# Designing an antibody Fv against a bacterial HPt domain-containing protein

Target: MITVDKLNTFGANTAEGLARCFGNEALYLKLVATIPGEGNFDKLKDSIAAKDKKNAFEAAHALKGVLGNLSLTPIYTPVAEITELLRSETDMDYKSLLGTILEKKDELSRLCAD

Starting heavy (HC) and light (LC) chains, each numbered sequentially: VH: EVQLQQSGPELVKPGASVKMSCKASGYNSTFYFMHWVKQKPGQGLEWIGYILMLFDETKYNEKFKGKATLTSDKSSSTAYMELSSLTSEDSAVYYCARFNDHGYWGQGTLVTVSA VL: DIVMTQSPATLSVTPGDRVSLSCRASQSIGNKLHWYRQKSHESPRLLIKYASTLQSGIPSRFSGSGSGSDFTLSINSVEPEDVGVYYCQNLYTSVLTFGSGTKLEIK

The predicted pose of the binder on its target:
Amino acid sequence: MITVDKLNTFGANTAEGLARCFGNEALYLKLVATIPGEGNFDKLKDSIAAKDKKNAFEAAHALKGVLGNLSLTPIYTPVAEITELLRSETDMDYKSLLGTILEKKDELSRLCAD
Amino acid sequence: EVQLQQSGPELVKPGASVKMSCKASGYNSTFYFMHWVKQKPGQGLEWIGYILMLFDETKYNEKFKGKATLTSDKSSSTAYMELSSLTSEDSAVYYCARFNDHGYWGQGTLVTVSA
Amino acid sequence: DIVMTQSPATLSVTPGDRVSLSCRASQSIGNKLHWYRQKSHESPRLLIKYASTLQSGIPSRFSGSGSGSDFTLSINSVEPEDVGVYYCQNLYTSVLTFGSGTKLEIK
Repeated sequence: MITVDKLNTFGANTAEGLARCFGNEALYLKLVATIPGEGNFDKLKDSIAAKDKKNAFEAAHALKGVLGNLSLTPIYTPVAEITELLRSETDMDYKSLLGTILEKKDELSRLCAD
Repeated sequence: EVQLQQSGPELVKPGASVKMSCKASGYNSTFYFMHWVKQKPGQGLEWIGYILMLFDETKYNEKFKGKATLTSDKSSSTAYMELSSLTSEDSAVYYCARFNDHGYWGQGTLVTVSA
Repeated sequence: DIVMTQSPATLSVTPGDRVSLSCRASQSIGNKLHWYRQKSHESPRLLIKYASTLQSGIPSRFSGSGSGSDFTLSINSVEPEDVGVYYCQNLYTSVLTFGSGTKLEIK
């Protein structure tokens, strides 16, 4: 079961996230719990594997929005970075940055499962 | 680009109901609170309530319970507000808004209640 | 409900004046306060978020200060485009409330 304390230890800025939920902690935690199942993580992974920078950008940009709203900083930061690299269509290997994103998403998933 | 597009003005009779819409675009609207605000001519802003589409979670100002009903259609990214048992006190501009870090507002829907 | 009290109700100024608009909450709300300006026939526009953070695209002549229950919006050199009604908004609890507004006029 996810808690504010576990999210703070994970590195989320829960003060900001709670403020965007008008102090409703239960609703904030319920929103956070939906993030591991966000389909755009798979879309991002698949699009990078297919070298489809446009679809990869769309997935990353959508993820950046929801992660920022909930202040999930450990996932948000590398997602924001990959979003800007994809926006500019930078010719590079995205695997390392994608790996960081998916590792942090999986860490959150384990916290939500407990 | 975030945009909140509201339905057009309504001229209605006392005792009737009216349902207005607010279509969100440019972001994942189901994940954010959609607020509704009333402003009578020449007067201030009154918060009516919110809906969070993802969970169909609503919260109302006590003053508007029984007057306003908030609903949504997630597939069209549209929030709705229905006002019932209309009186001249309901004549106002009604805004939808997103109050997070950017402060997005719709253009407003004018409701005029006239015999 | 948290009552937000704004003063003065109307403020008439000359361009270039420094002005301060007051907003007081009926209880402590931390920094959970936004400031808006509404020009005639327009939707409100966010100026200051969370008491003191300037919204992107808003001129630096605007600033916000205060916490707890007493808040101030300052304009360090008023311009003619600043005419409008200024509202503070409580966001501390899930029942949001607005102040009654301060109308800013140019002489």

All structures and binding changes here are computed predictions, unconfirmed by measurement.

## Variant 1

HC F33, in CDR-H1, packs against target C21, F22 and L27. What does HC F33->S do?

Result: The calculation strongly disfavors it and finds no reliable binding pose. Serine is probably too small and polar to cover this hydrophobic patch.

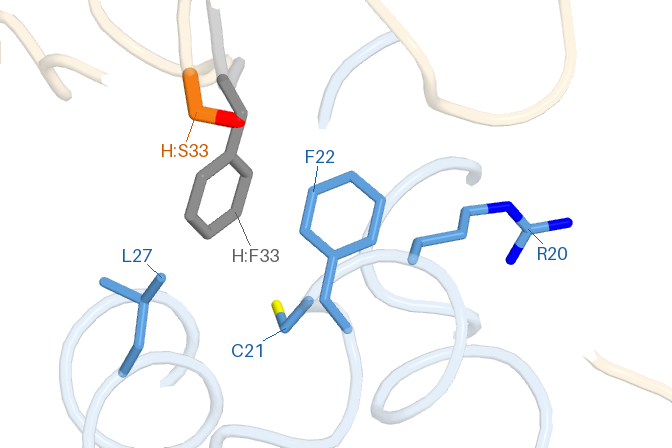
HC F33->S near target C21, F22 and L27, with the old side chain gray, the new one orange and the target blue. These views use one predicted model apiece and draw its polar contacts as dashes; the text goes by what most predictions agree on, which may be fewer bonds.

## Variant 2

LC Y50, in CDR-L2, rests on target A19. How does LC Y50->D fare?

Result: It is heavily disfavored by the calculation. The aspartate lies near target E16, so charge repulsion probably compounds the loss of the ring.

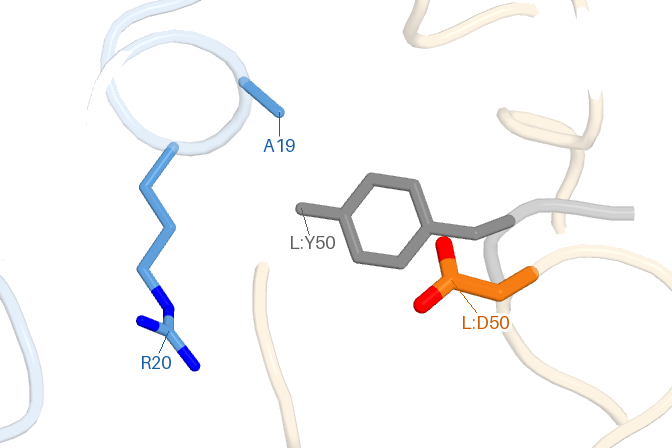
LC Y50->D beside target A19 and R20.

## Variant 3

HC F31 in CDR-H1 contacts target L31, I35 and V66, while HC N100 in CDR-H3 grazes target N69. What follows from HC F31->Y/N100->D?

Result: The calculation favors the pair, making this the best design so far. HC Y31 packs on target V66 and forms a backbone hydrogen bond to N69; HC D100 meets target R20. An acid beside arginine plausibly helps, but neither replacement is tested alone.

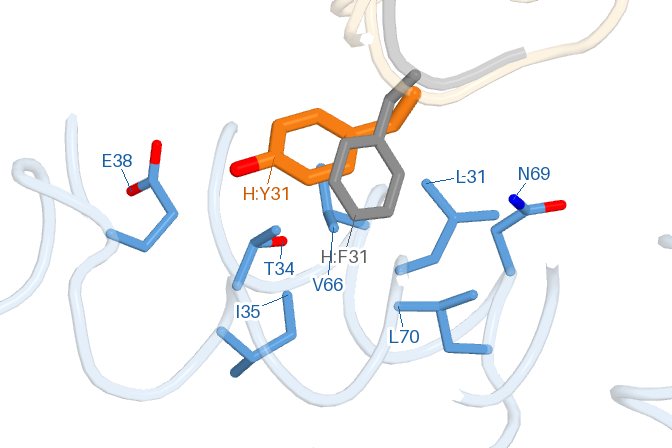
HC F31->Y among target L31, I35, E38, V66 and N69.

## Variant 4

What happens when LC Y50->F removes the hydroxyl from the ring lying on target A19?

Result: This is disfavored by the calculation. The phenylalanine still touches target A19, and HC Y31 gains contact with target E38. The hydroxyl seems useful, though the contacts do not show why.

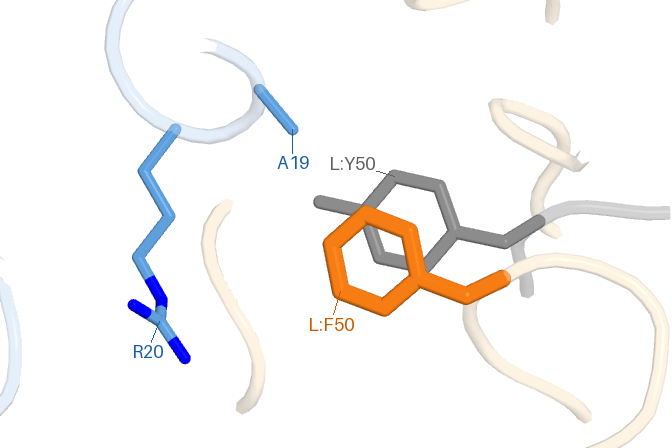
LC Y50->F beside target A19 and R20.

## Variant 5

HC F55 in CDR-H2 covers target L27, K30, L31 and T34. LC Y50 touches target A19, and LC L91 and L96 in CDR-L3 contact target F22. What about HC F55->L with LC Y50->G/L91->V/L96->P?

Result: The combination is strongly disfavored, with no dependable computed pose. Shrinking several contact residues may remove too much packing, and glycine and proline could reshape the loops. No single cause can be identified.

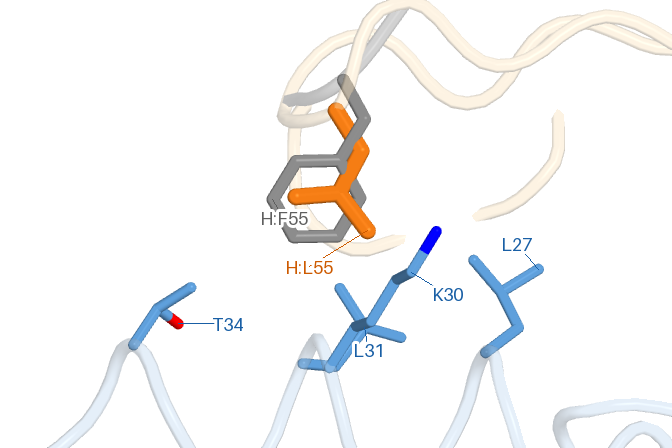
HC F55->L near target L27, K30, L31 and T34.

## Variant 6

How does HC F33->E change the fit against target C21, F22 and L27?

Result: The calculation disfavors it by a wide margin, and the pose becomes uncertain. Burying a charge is costly, and together with the serine variant this suggests that the patch needs a large nonpolar partner.

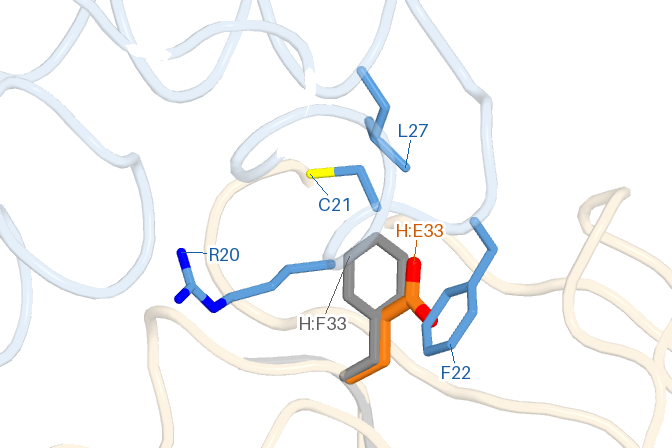
HC F33->E, overlaid on the earlier design's pose, near target C21, F22 and L27.

## Variant 7

HC N28 brushes target V66, HC Y31 engages V66 and N69, HC L54 touches T34, and LC Y50 touches A19. What comes of HC N28->F/Y31->S/L54->S with LC Y50->K?

Result: The calculation strongly disfavors the set and cannot place the antibody reliably. Two serines probably sacrifice packing against the target's helices, although the other replacements could matter as much.

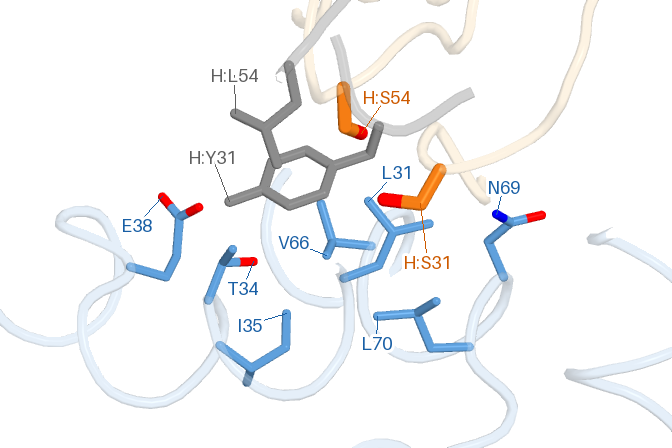
HC Y31->S/L54->S near target L31, T34, I35, V66 and N69.

## Variant 8

LC Y50 sits on target A19, and LC Y92 in CDR-L3 skims target F22 and G23. How does LC Y50->R/Y92->V compare with the best design so far?

Result: It is sharply disfavored by the calculation. The arginine finds no stable partner, and the valine only grazes target F22. That residue also loses packing from HC F99 and LC L91 and a backbone hydrogen bond with LC S94. Either replacement might have loosened this grip.

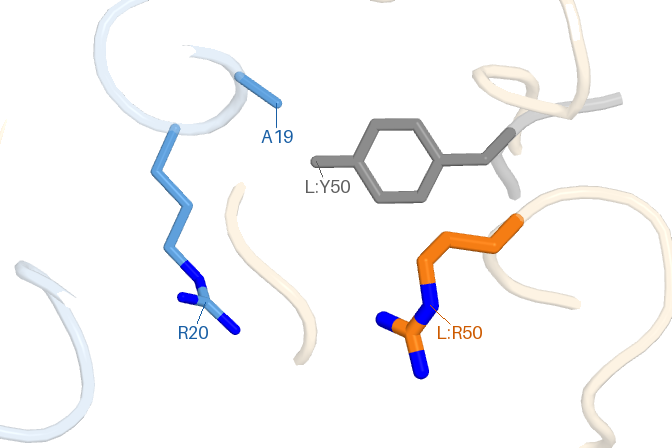
LC Y50->R beside target A19 and R20.

## Variant 9

In CDR-H2, HC L52 contacts target L27 and L31, while HC F55 spans target L27, K30, L31 and T34. What is the effect of HC L52->V/F55->N?

Result: The calculation sees little difference, so the best design so far stands. The valine keeps only target L27, and the asparagine brushes L27 and K30. New contacts may compensate: HC Y31 packs on target I35 and hydrogen-bonds to E38, while HC Y50 hydrogen-bonds to target N24.

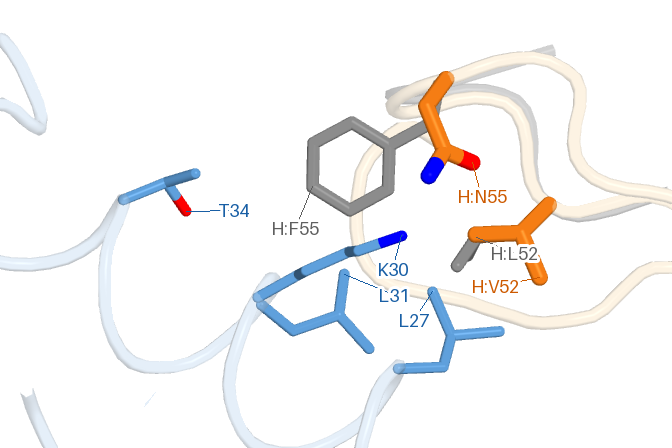
HC L52->V/F55->N near target L27, K30, L31 and T34.

## Variant 10

LC L91 presses against target F22. What does LC L91->M do there?

Result: The calculation heavily disfavors it. Methionine still reaches target F22, but that residue loses its HC F99 packing and its backbone hydrogen bond with LC S94. The longer side chain may disturb a snug pocket, outweighing new contacts from HC N28 and Y31 to target V66, T34 and I35.

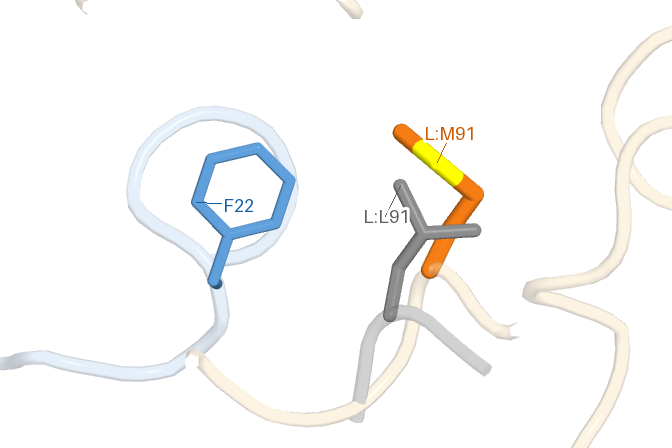
LC L91->M beside target F22.

## Variant 11

HC L54, in CDR-H2, leans on target T34. How does HC L54->I fare?

Result: Favored by the calculation, it becomes the best design so far. Isoleucine keeps the T34 contact, and HC Y31 now packs on target E38. Branching nearer the backbone may steady the loop; the E38 contact is a weak explanation, since disfavored variant 4 also gains it.

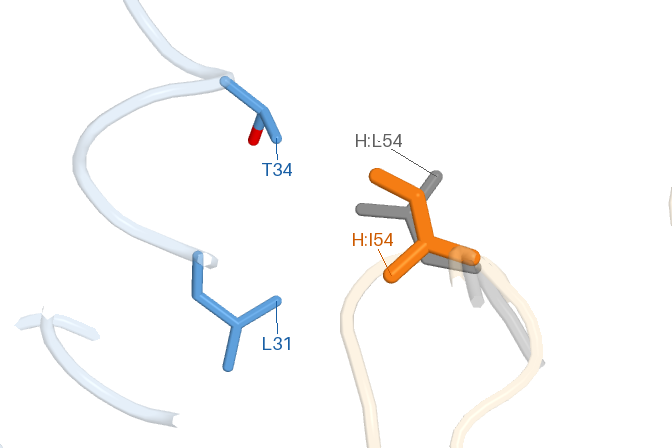
HC L54->I near target L31 and T34.

## Variant 12

HC S29, T30 and M34 in CDR-H1 have no lasting target contacts, while HC E57 in CDR-H2 touches target L27. What follows from HC S29->A/T30->I/M34->L/E57->D?

Result: The calculation favors this set, which is carried forward as the best design so far. The aspartate still touches target L27, and the other three make no stable target contact. They may support the loop's shape, but the contacts neither explain the gain nor single out a replacement.

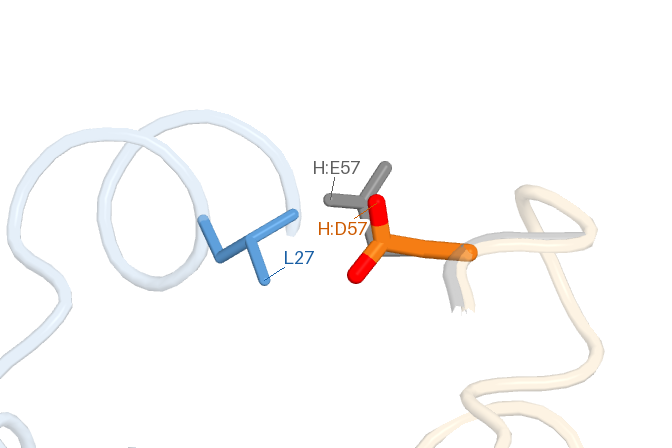
HC E57->D beside target L27.

## Variant 13

HC F55 lies across target L27, K30, L31 and T34, and LC S94 in CDR-L3 now only grazes target F22. What about HC F55->L with LC S94->T?

Result: The computed outcome is essentially unchanged, and the pair is not kept. Leucine retains target K30 and L31, threonine reaches target N24, and HC D100 loses its packing on target R20. As in variant 9, a ring at HC 55 appears dispensable, at least alongside another replacement.

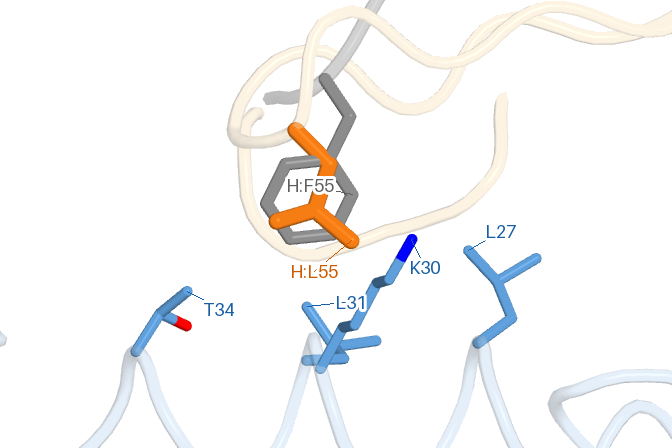
HC F55->L near target L27, K30, L31 and T34.

## Variant 14

LC Q55, in CDR-L2, has no persistent target contact. What does LC Q55->M do?

Result: The calculation is indifferent, and glutamine stays. Methionine makes no lasting contact either, which probably explains the lack of effect.

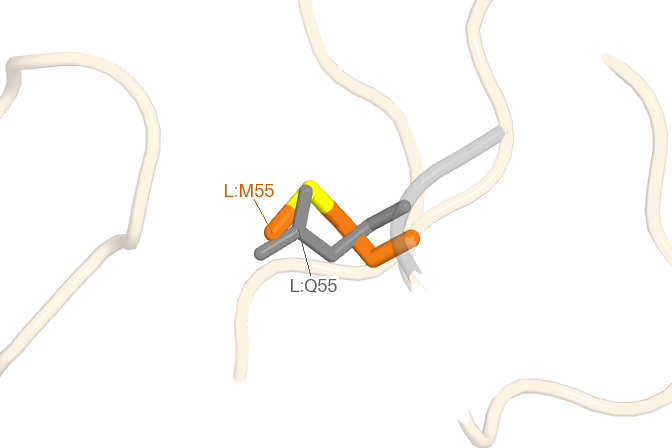
LC Q55->M, with no target residue close enough to draw.

## Variant 15

LC K32, in CDR-L1, packs against target A19. How does LC K32->L compare?

Result: It comes out about level in the calculation and is not adopted. Leucine only brushes target A19, and LC Y50 loses its packing there. The A19 contacts therefore seem minor, and tyrosine's value at LC 50 may lie elsewhere.

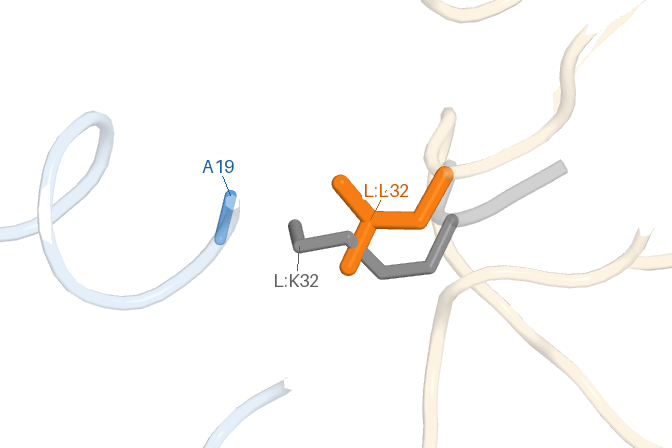
LC K32->L beside target A19.

## Variant 16

HC F99 in CDR-H3 packs on target F22, which LC T93 in CDR-L3 touches lightly. What happens with HC F99->Y and LC T93->Y?

Result: The pair is disfavored by the calculation. HC Y99 keeps the F22 contact, while LC Y93 forms a backbone hydrogen bond with target F22 and packs on G23. However, HC D101 loses its packing on target R20. Added bulk may shift CDR-H3, though either replacement could be responsible.

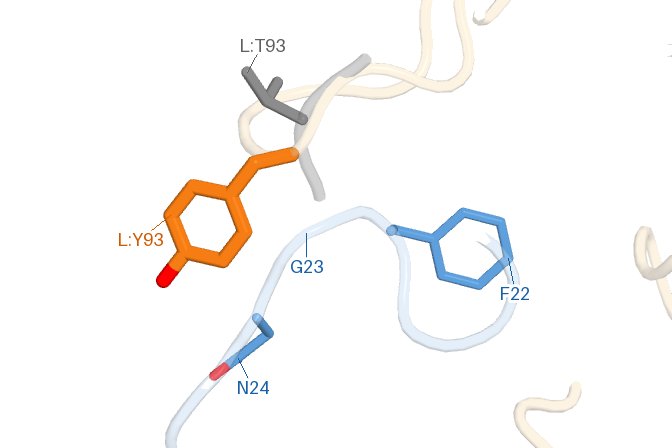
LC T93->Y near target F22, G23 and N24.

## The best design

Variant 12 is the best overall, strongly favored over the start by the calculation and with a confidently modelled interface. It carries HC S29->A/T30->I/F31->Y/M34->L/L54->I/E57->D/N100->D and an unchanged LC.

Final sequence: VH: EVQLQQSGPELVKPGASVKMSCKASGYNAIYYFLHWVKQKPGQGLEWIGYILMIFDDTKYNEKFKGKATLTSDKSSSTAYMELSSLTSEDSAVYYCARFDDHGYWGQGTLVTVSA VL: DIVMTQSPATLSVTPGDRVSLSCRASQSIGNKLHWYRQKSHESPRLLIKYASTLQSGIPSRFSGSGSGSDFTLSINSVEPEDVGVYYCQNLYTSVLTFGSGTKLEIK

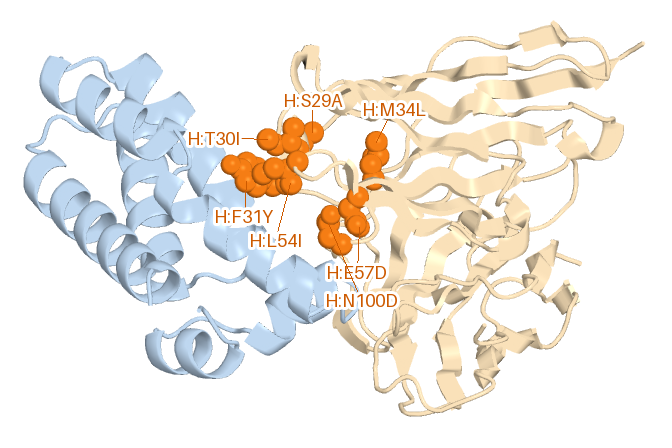
The final complex, with the target pale blue, the binder pale orange and side chains differing from the start as orange spheres.

## What this target wants

The predictions favor a close-fitting, largely hydrophobic pocket around target F22, formed by HC F33, H35 and F99 with LC L91 and L96. Keep the aromatic ring at HC 33 and leucine at LC 91.

Along the target's helices, the preferred model uses tyrosines at HC 31 and 32 around target V66, with HC N28 hydrogen-bonding to target E38. Isoleucine is favored over leucine at HC 54, against target T34, while HC 52 and 55 tolerate smaller residues in the combinations tried. Aspartates at HC 100 and 101 meet target R20, the latter through a salt bridge.

The calculations argue against serine or glutamate at HC 33, methionine at LC 91, and trimming packing across several loops at once. Keep LC Y50: every variant replacing it is disfavored, and an acid there sits close to target E16.